The target was a lipocalin/cytosolic fatty-acid binding domain-containing protein from Amblyomma maculatum.

Target sequence: MCEYYFRSCLMSNMRAAILVSIFALASASYDYKGRPTIDDVVKFFETEENIWLRTRSYSRRIENSEPRCIFFKRLLVTEKELKLRTSFSFGSTTTSTHLTAKLSRGRGLDDAPVIEDNTRGQKRRYSFQYFNEEEKCAVITFSDPEWNLKCELHVWQQEVKASSLPNCEREFDDLCLGRPKYKVFHDTCSLT

Starting minibinder sequence: LMDNTEKEALLQILMKRLQNAKGGGKKSKKKKKRLKKYMEELMKEMEVDPEVREEMERAIEKSQ

This is the structural model for those sequences.
């Protein structure tokens, strides 16, 4: 079926020789400019700053508390793997631990890079859906075991308090339309 | 990006609270039951190897 017009139908050289249909232009422009690569994942995580989870489409309340002030600190970033120190607060407890992940290029329909968390035998695949270098933010998604799409907006510390992240917020909203939005970063989160 | 890591860390926090909820009174039993329920819900949401899941389940059982 040619619902993959933009890509699978471009297997013939005839599309390269013929100036553009609207779909081929949209696909080429989107693939060329709007889609993240492994290099974009590396650029996003290659920072000395804490990387905060600012907004997500899900929340986990246990008794009267929920995780908040969630951030990563980079320990190692390559084109093949991430090693991060993670931290969050829950009630009066601050927890820090480590996360390891493998990076791979996405295949098929969306081409988004995949970040596969394999910490201590865990297997959770995240899709790196959007990166904005000027806004210092990224939109990352995954599907939970019940097949619900979960969305996360991550931001470098220098921009975490910005009143507006228009491009990242638009992508979060587009990918996650109809889902709740929860603030995970708050003014009371310690930036030190 | 840290959904499983967050759940695992929460499980460790809840196991510690379960261990600290010693005592045979009604209040202690109710708290233990509530903590165990939260832990079971977190375990259901996790995607881990079966061997790791069994290890976590054994740890929860021992903390009773």
């Amino acid at each position: 079926m040619c619902e993959y017009y933009f890509r699978s139908c471009l297997m013939s050289n005839m599309r390269a020789a013929i100036l553009v249909s609207i779909f081929a232009l949209a696909s080429a422009s989107y693939d060329y400019k709007g889609r993240p690569t492994i290099d974009d994942v590396v650029k996003f995580f290659e920072t000395e700053e804490n990387i905060w989870l600012r907004t997500r489409s899900y929340s986990r309340r246990i008794e009267n508390s929920e995780p908040r002030c969630i951030f990563f600190k980079r320990l190692l970033v390559t084109e093949k793997e991430l090693k991060l120190r993670t931290s969050f607060s829950f009630g009066s407890t601050t927890t820090s631990t480590h996360l390891t992940a493998k990076l791979s290029r996405g295949r098929g329909l969306d081409d988004a890079p995949v970040i596969e968390d394999n910490t201590r035998g865990q297997k959770r695949r995240y899709s790196f859906q959007y990166f904005n270098e000027e806004e210092k933010c990224a939109v990352i998604t995954f599907s939970d075991p019940e097949w619900n799409l979960k969305c996360e907006l991550h931001v470098w510390q220098q921009e975490v308090k910005a009143s507006s992240l228009p491009n990242c917020e638009r992508e979060f909203d587009d990918l996650c339309l109809g889902r709740p939005k929860y603030k995970v970063f708050h003014d009371t989160c310690s930036l030190t | 990006l840290m959904d499983n890591t967050e759940k695992e860390a929460l499980l460790q926090i809840l196991m510690k609270r379960l261990q600290n909820a010693k005592g045979g009174g009604k209040k202690s039993k109710k708290k233990k039951k509530r903590l165990k329920k939260y832990m079971e819900e977190l375990m259901k949401e996790m995607e881990v190897d079966p061997e790791v899941r069994e290890e976590m389940e054994r740890a929860i059982e021992k903390s009773q």

All structures and binding effects described here were inferred by computation, not measured.

## Mutant 1

Changing binder methionine 2 to asparagine and aspartate 3 to alanine improved the modelled interface. In the N-terminal loop, Met2 had packed against target Ile70, Phe72, Thr86 and Phe88; Asn2 kept only Phe72. Ala3, opening the first helix, gave up salt bridges to target Arg60 and Arg124 but retained the backbone hydrogen bond to Tyr126. These losses did not explain the gain, though binder Asn4 and Thr5 found new contacts. This became the baseline.

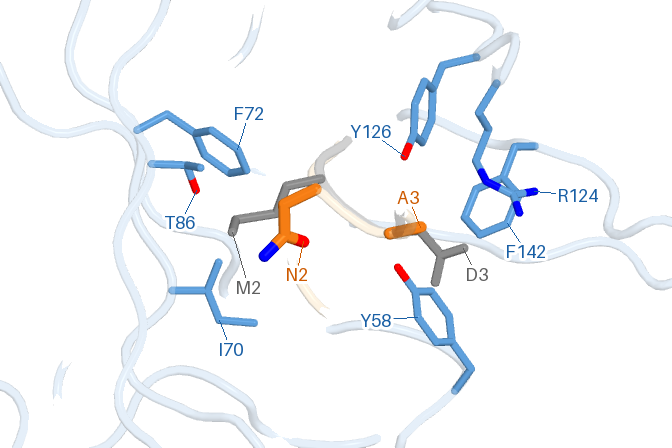
Methionine 2 to asparagine and aspartate 3 to alanine, with old side chains gray, new ones orange and target residues, including Phe72, Arg124 and Tyr126, blue. Dashes in these pictures mark polar contacts in a single prediction; the description keeps to bonds found in a majority of the models.

## Mutant 2

With glutamate 6 to glutamine and arginine 17 to histidine, the modelled interface deteriorated sharply, and no reliable pose emerged. These first-helix residues had formed salt bridges with target Arg56 and Glu63, respectively. Removing both charges plausibly unmoored the helix, and the baseline stayed.

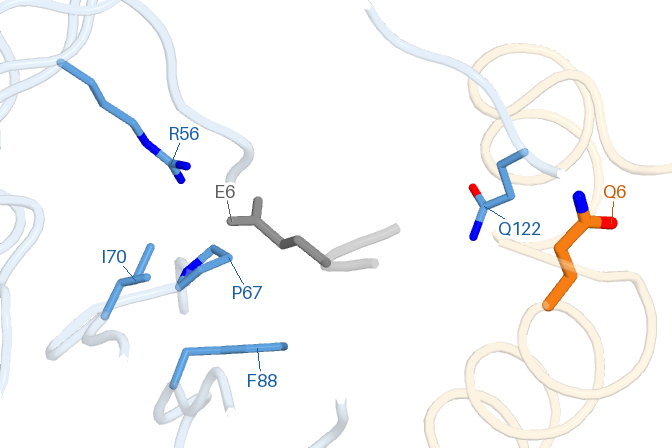
Glutamate 6 to glutamine, laid onto the earlier pose, near target Arg56, Pro67 and Phe88.

## Mutant 3

The modelled interface improved with lysine 7 to alanine and valine 48 to isoleucine. Lys7 had held a positive charge close to target Arg60 and Arg124, a likely repulsion that alanine removed. In the loop after the second helix, Ile48 reached target Gln122, whereas valine had lacked a steady partner. Either could have helped, and both were carried forward.

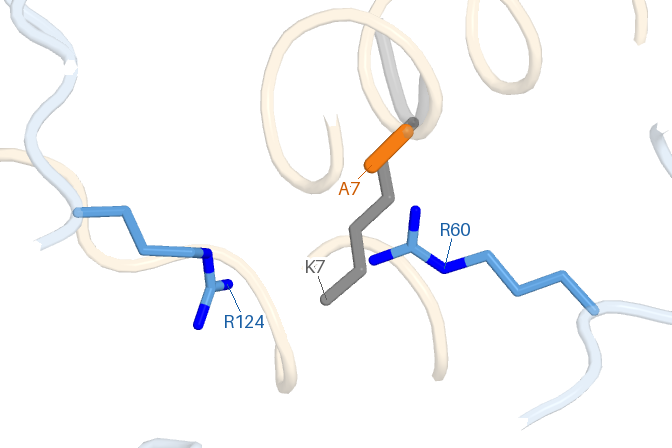
Lysine 7 to alanine beside target Arg60 and Arg124.

## Mutant 4

Leucine 1 to alanine, asparagine 2 to leucine, alanine 3 to valine and glutamate 45 to lysine together made the modelled interface deteriorate severely. Leu1 had filled a hydrophobic pocket of target Phe45, Phe72, Ile115 and Tyr126. Ala1 lost that packing, although Leu2 touched Phe72 and Tyr126. Val3 lost the backbone hydrogen bonds to target Arg60 and Tyr126, and the charge reversal at second-helix position 45 broke a salt bridge to Arg60. None was kept.

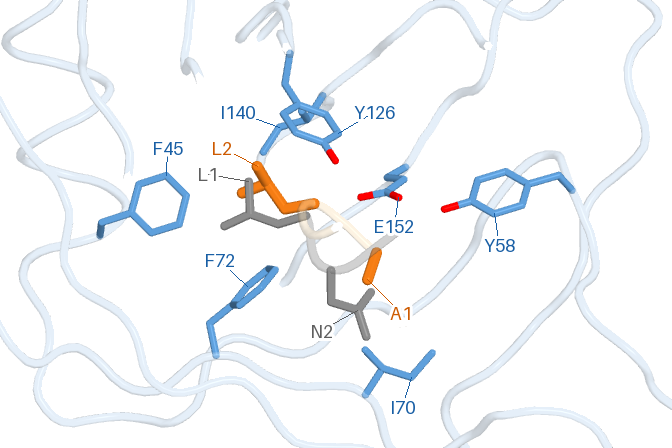
Leucine 1 to alanine and asparagine 2 to leucine near target Phe45, Phe72 and Tyr126, with the old binder laid onto the new pose.

## Mutant 5

Substituting leucine 1 to lysine and leucine 42 to glutamine caused a steep deterioration, leaving the modelled interface without a dependable pose. Burying lysine's charge in the hydrophobic pocket would probably be costly. Leu42, on the second helix, had packed against target Arg60, so its replacement may also have mattered. The baseline was unchanged.

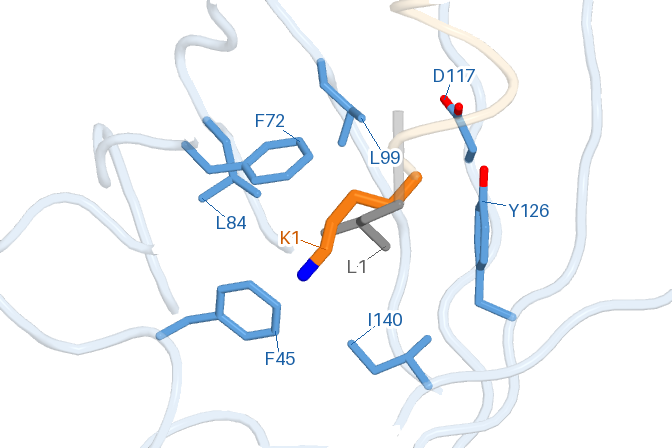
Leucine 1 to lysine among target Phe45, Phe72, Leu84 and Tyr126.

## Mutant 6

Glutamate 8 to aspartate and lysine 44 to glutamine left the modelled interface essentially unchanged. The shorter Asp8 preserved the salt bridge to target Arg120 but dropped a hydrogen bond to Gln122. Gln44, on the second helix, lost a salt bridge to target Glu146. Both lost contacts seemed dispensable, and the baseline remained.

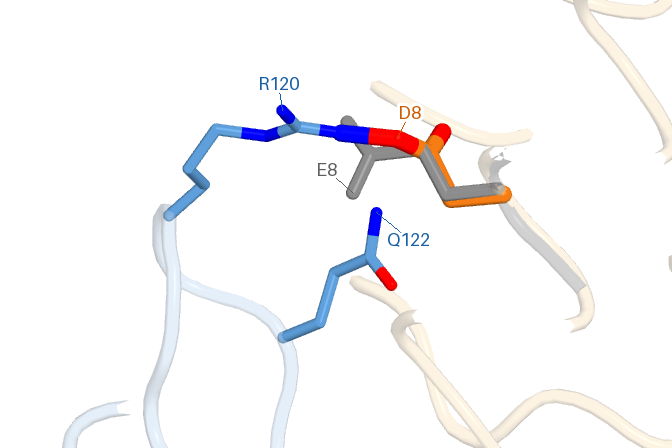
Glutamate 8 to aspartate beside target Arg120 and Gln122.

## Mutant 7

After leucine 1 to phenylalanine and glutamate 6 to alanine, the modelled interface deteriorated greatly. Phe1 kept leucine's pocket contacts and extended to target Leu82, Leu84, Leu99 and Ile140. Ala6, however, lost the salt bridges to target Arg56 and Arg60. That loss may have outweighed the extra packing, or the ring may have crowded the pocket. The pair was dropped.

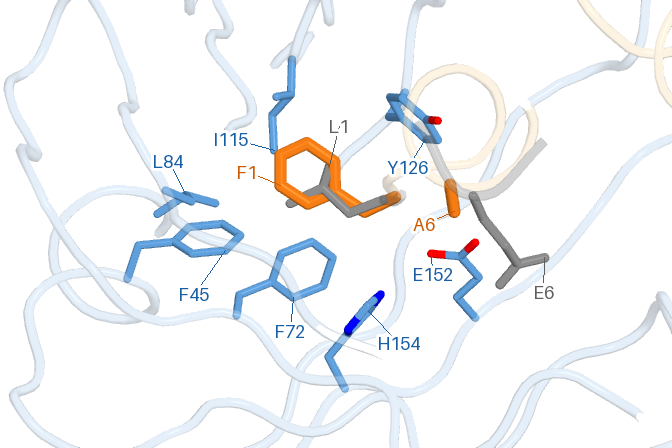
Leucine 1 to phenylalanine and glutamate 6 to alanine, with target Phe45, Phe72, Leu84 and Tyr126.

## Mutant 8

Leucine 1 to histidine, threonine 5 to serine, methionine 46 to phenylalanine and glutamate 47 to glutamine brought a deterioration in the modelled interface. The more polar His1 traded target Phe45, Ile115 and Tyr126 for Leu84 and His154. Ser5 lost its packing on target Thr119 and only grazed Thr97. In the binder's later loop, Phe46 reached target Tyr58 and Lys150, while Gln47 replaced a salt bridge to Arg124 with neutral contacts. No single cause could be isolated, and the baseline stood.

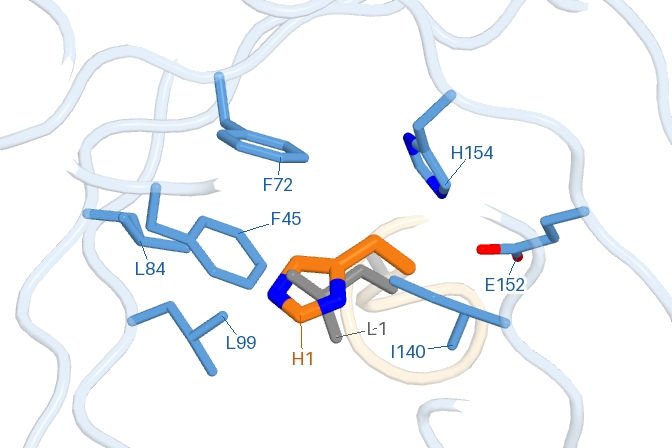
Leucine 1 to histidine near target Phe45, Phe72, Leu84 and His154.

## Mutant 9

The modelled interface deteriorated markedly with leucine 1 to tyrosine and alanine 3 to aspartate. Tyr1 added packing against target Leu84, Leu99 and Ala101, and Asp3 regained its salt bridges to Arg60 and Arg124. Meanwhile, binder Asn4 and Thr5 lost contacts with the target's loop from Thr119 to Arg124. Burying these polar groups may have cost more than the added contacts returned. Neither was retained.

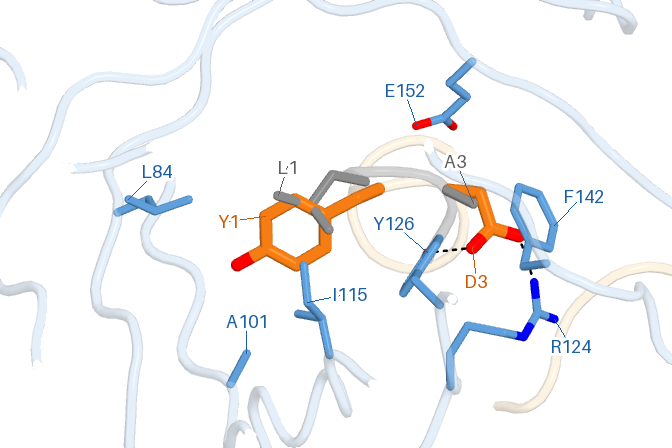
Leucine 1 to tyrosine and alanine 3 to aspartate, with target Leu84, Ala101, Arg124 and Tyr126.

## Mutant 10

Asparagine 4 to aspartate, paired with lysine 31 to arginine, improved the modelled interface. Asp4 turned a hydrogen bond with target Arg124 into a salt bridge, though it lost its bond to the Lys123 backbone and lay near the like charge of Asp117. On the second helix, Arg31 formed a salt bridge with target Glu63, where lysine had made no stable contact. Better charge pairing was the likely reason, and both entered the baseline.

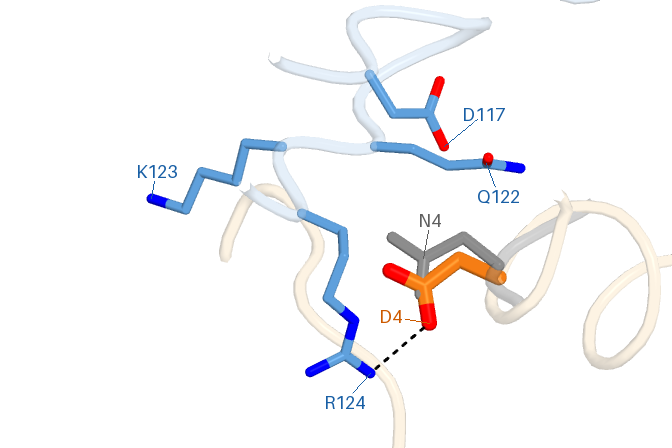
Asparagine 4 to aspartate beside target Asp117, Gln122, Lys123 and Arg124.

## Mutant 11

Glutamate 8 to methionine and tyrosine 38 to glutamate made no appreciable difference to the modelled interface. Met8 surrendered the salt bridge to target Arg120, suggesting that this pairing contributed little. Glu38, on the second helix, packed against target Ile62 as tyrosine had. The baseline was retained.

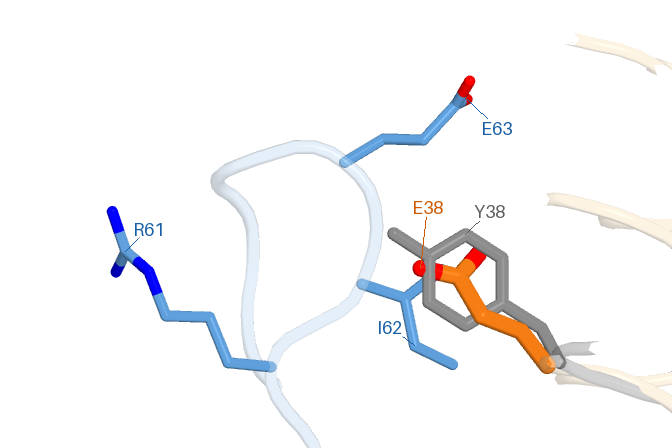
Tyrosine 38 to glutamate beside target Arg61, Ile62 and Glu63.

## Mutant 12

An improvement in the modelled interface followed threonine 5 to valine, leucine 11 to isoleucine, serine 28 to alanine and methionine 43 to leucine. Valine, shaped like threonine but nonpolar, exchanged a side-chain hydrogen bond to target Gln122 for packing on Leu99 and Thr119, while keeping the backbone bond. The other positions, all helical, had no lasting target contact before or after. Val5 offered the most direct explanation, although effects on the binder's fold remained possible. All four were carried forward.

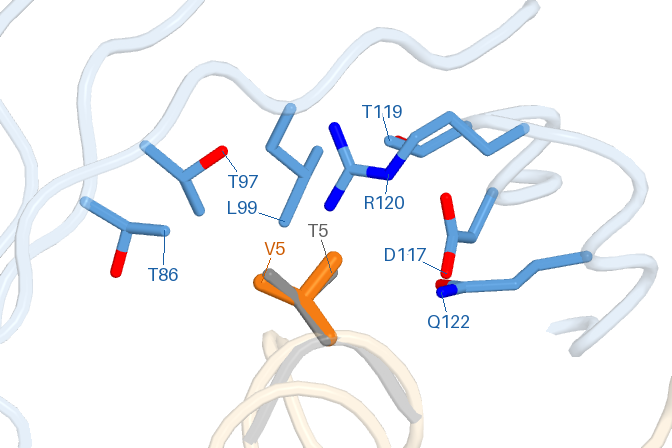
Threonine 5 to valine near target Leu99, Thr119 and Gln122.

## Mutant 13

Combining alanine 9 to valine, leucine 10 to tyrosine, glutamate 47 to glutamine and aspartate 49 to asparagine made the modelled interface deteriorate. On the first helix, Val9 added target Thr95, while Tyr10 gained Ile62 and a hydrogen bond to the Arg60 backbone but left Phe88. In the loop, Gln47 lost packing on target Lys123 and Asn49 lost the salt bridge to it, though both kept their backbone hydrogen bonds. A looser hold on Lys123 may have contributed. The baseline stayed.

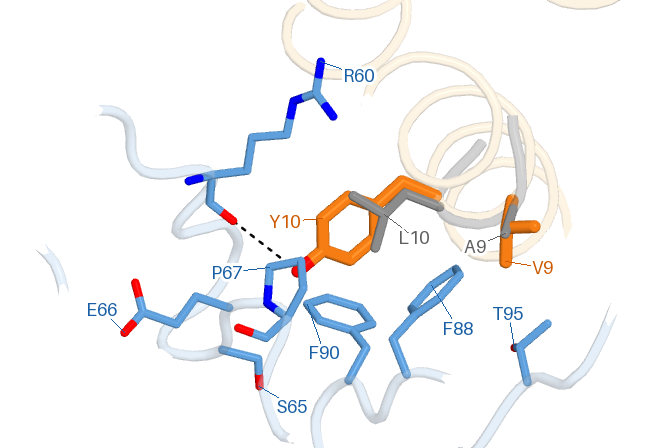
Leucine 10 to tyrosine and alanine 9 to valine near target Arg60, Pro67, Phe88, Phe90 and Thr95.

## Mutant 14

With glutamate 6 to aspartate, alanine 7 to tryptophan, isoleucine 13 to serine and valine 52 to tryptophan, the modelled interface deteriorated drastically and the pose became uncertain. Asp6 may have been too short to bridge target Arg56 and Arg60, and Ser13 removed a hydrophobic partner for Phe90. The bulky tryptophans replaced small residues that had only brushed the target, at Arg60 and at Arg120 and Gly121, so crowding was also possible. All were discarded.

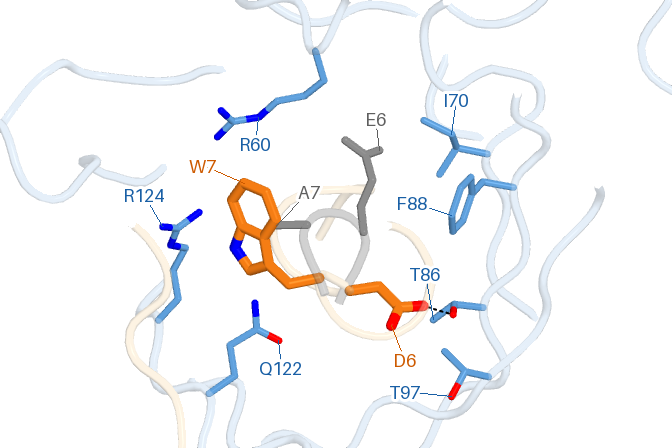
Glutamate 6 to aspartate and alanine 7 to tryptophan, with target Arg60, Phe88 and Arg124.

## Mutant 15

The modelled interface held roughly steady with tyrosine 38 to arginine and lysine 44 to serine. Arg38 still packed on target Ile62, so aromatic, acidic and basic side chains had all served there. Position 44 scarcely reached target Pro145 before or after. The baseline did not change.

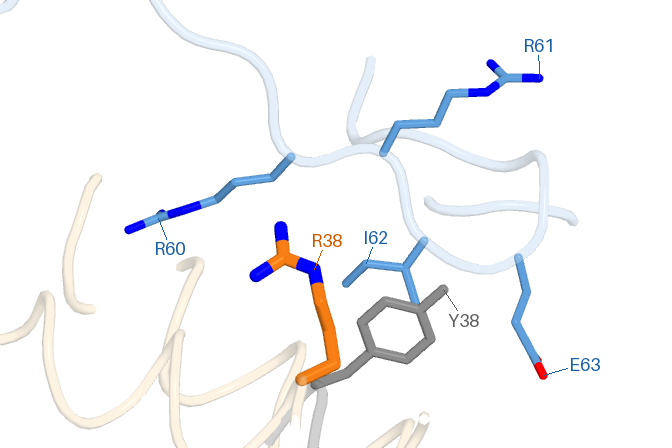
Tyrosine 38 to arginine beside target Arg60, Arg61, Ile62 and Glu63.

## Mutant 16

Leucine 10 to tyrosine and aspartate 49 to asparagine, now without other substitutions, made the modelled interface deteriorate. Tyr10 kept all of leucine's partners, including target Phe88, and added Ile62. Asn49 again lost the salt bridge to target Lys123. This pair was therefore enough to do harm, perhaps through the missing charge or a poorly fitting ring, and was not kept.

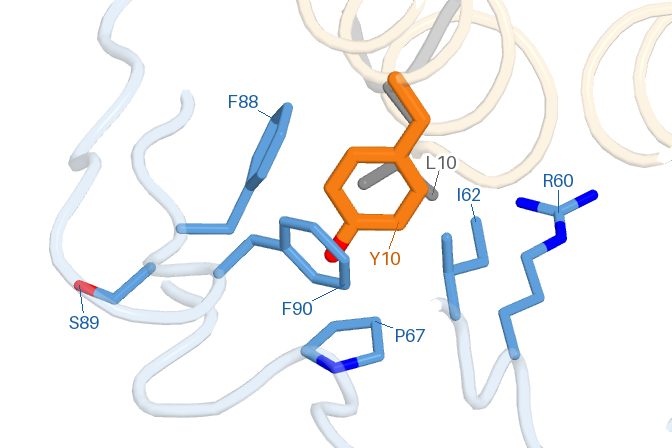
Leucine 10 to tyrosine among target Arg60, Ile62, Pro67, Phe88 and Phe90.

## Mutant 17

Leucine 42 to arginine and glutamate 47 to serine produced a large deterioration in the modelled interface. Arg42 no longer packed on target Arg60, possibly repelled by it. Ser47 lost the backbone pairing with target Lys123 and contacted Asp144 instead, while binder Val5 lost its hold on Leu99 and Gln122, suggesting a wider shift. The baseline stood.

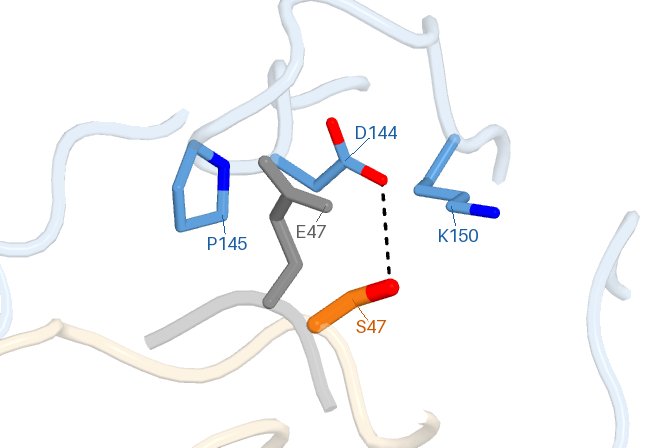
Glutamate 47 to serine near target Asp144, Pro145 and Lys150, with the old binder laid onto the new pose.

## What the predictions favored

Mutant 12 was the best design overall, carrying the substitutions of mutants 1, 3 and 10 along with its own. Its modelled interface was confidently placed and greatly improved over the start.

Final sequence: LNADVEAEALIQILMKRLQNAKGGGKKAKKRKKRLKKYMEELLKEMEIDPEVREEMERAIEKSQ

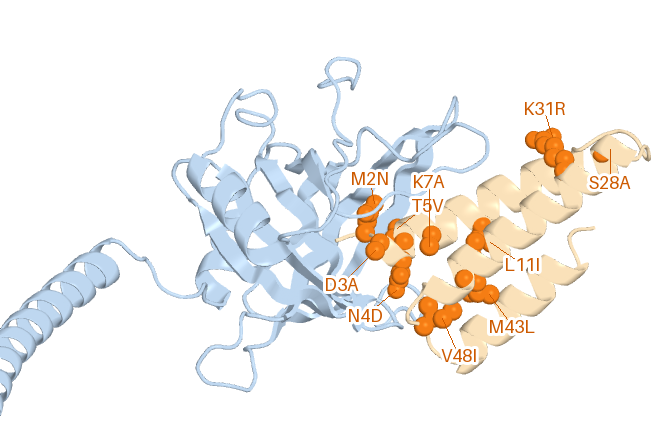
The final complex, with the target pale blue, the binder pale orange and side chains that differ from the start as orange spheres.

Because substitutions always came in groups, individual preferences remained inferences. The predictions favored binder Leu1 in the pocket of target Phe45, Phe72, Ile115 and Tyr126, with its backbone bonded to Tyr126 and Glu152. They also favored Glu6 between target Arg56 and Arg60; every mutant that altered either position deteriorated. Along the first helix, the best design had small alanines at 3 and 7, valine at 5 against target Leu99, and aliphatic Leu10 and Ile13 over the Phe88 and Phe90 patch.

Around that core, the predictions favored complementary charges: binder Asp4 for target Arg124, Glu45 for Arg60, Asp49 for Lys123, and Arg17 and Arg31 for Glu63. Binder Leu42 packed on target Arg60, and the loop from Glu47 to Asp49 paired its backbone with target Gly121 and Lys123. Binder positions 8, 38 and 44 tolerated varied side chains. The changes to avoid, as modelled, were positive charge near the target's Arg60 and Arg124, loss or shortening of the binder's key acids, and bulky rings at positions 1 and 10, which added contacts without improving the interface.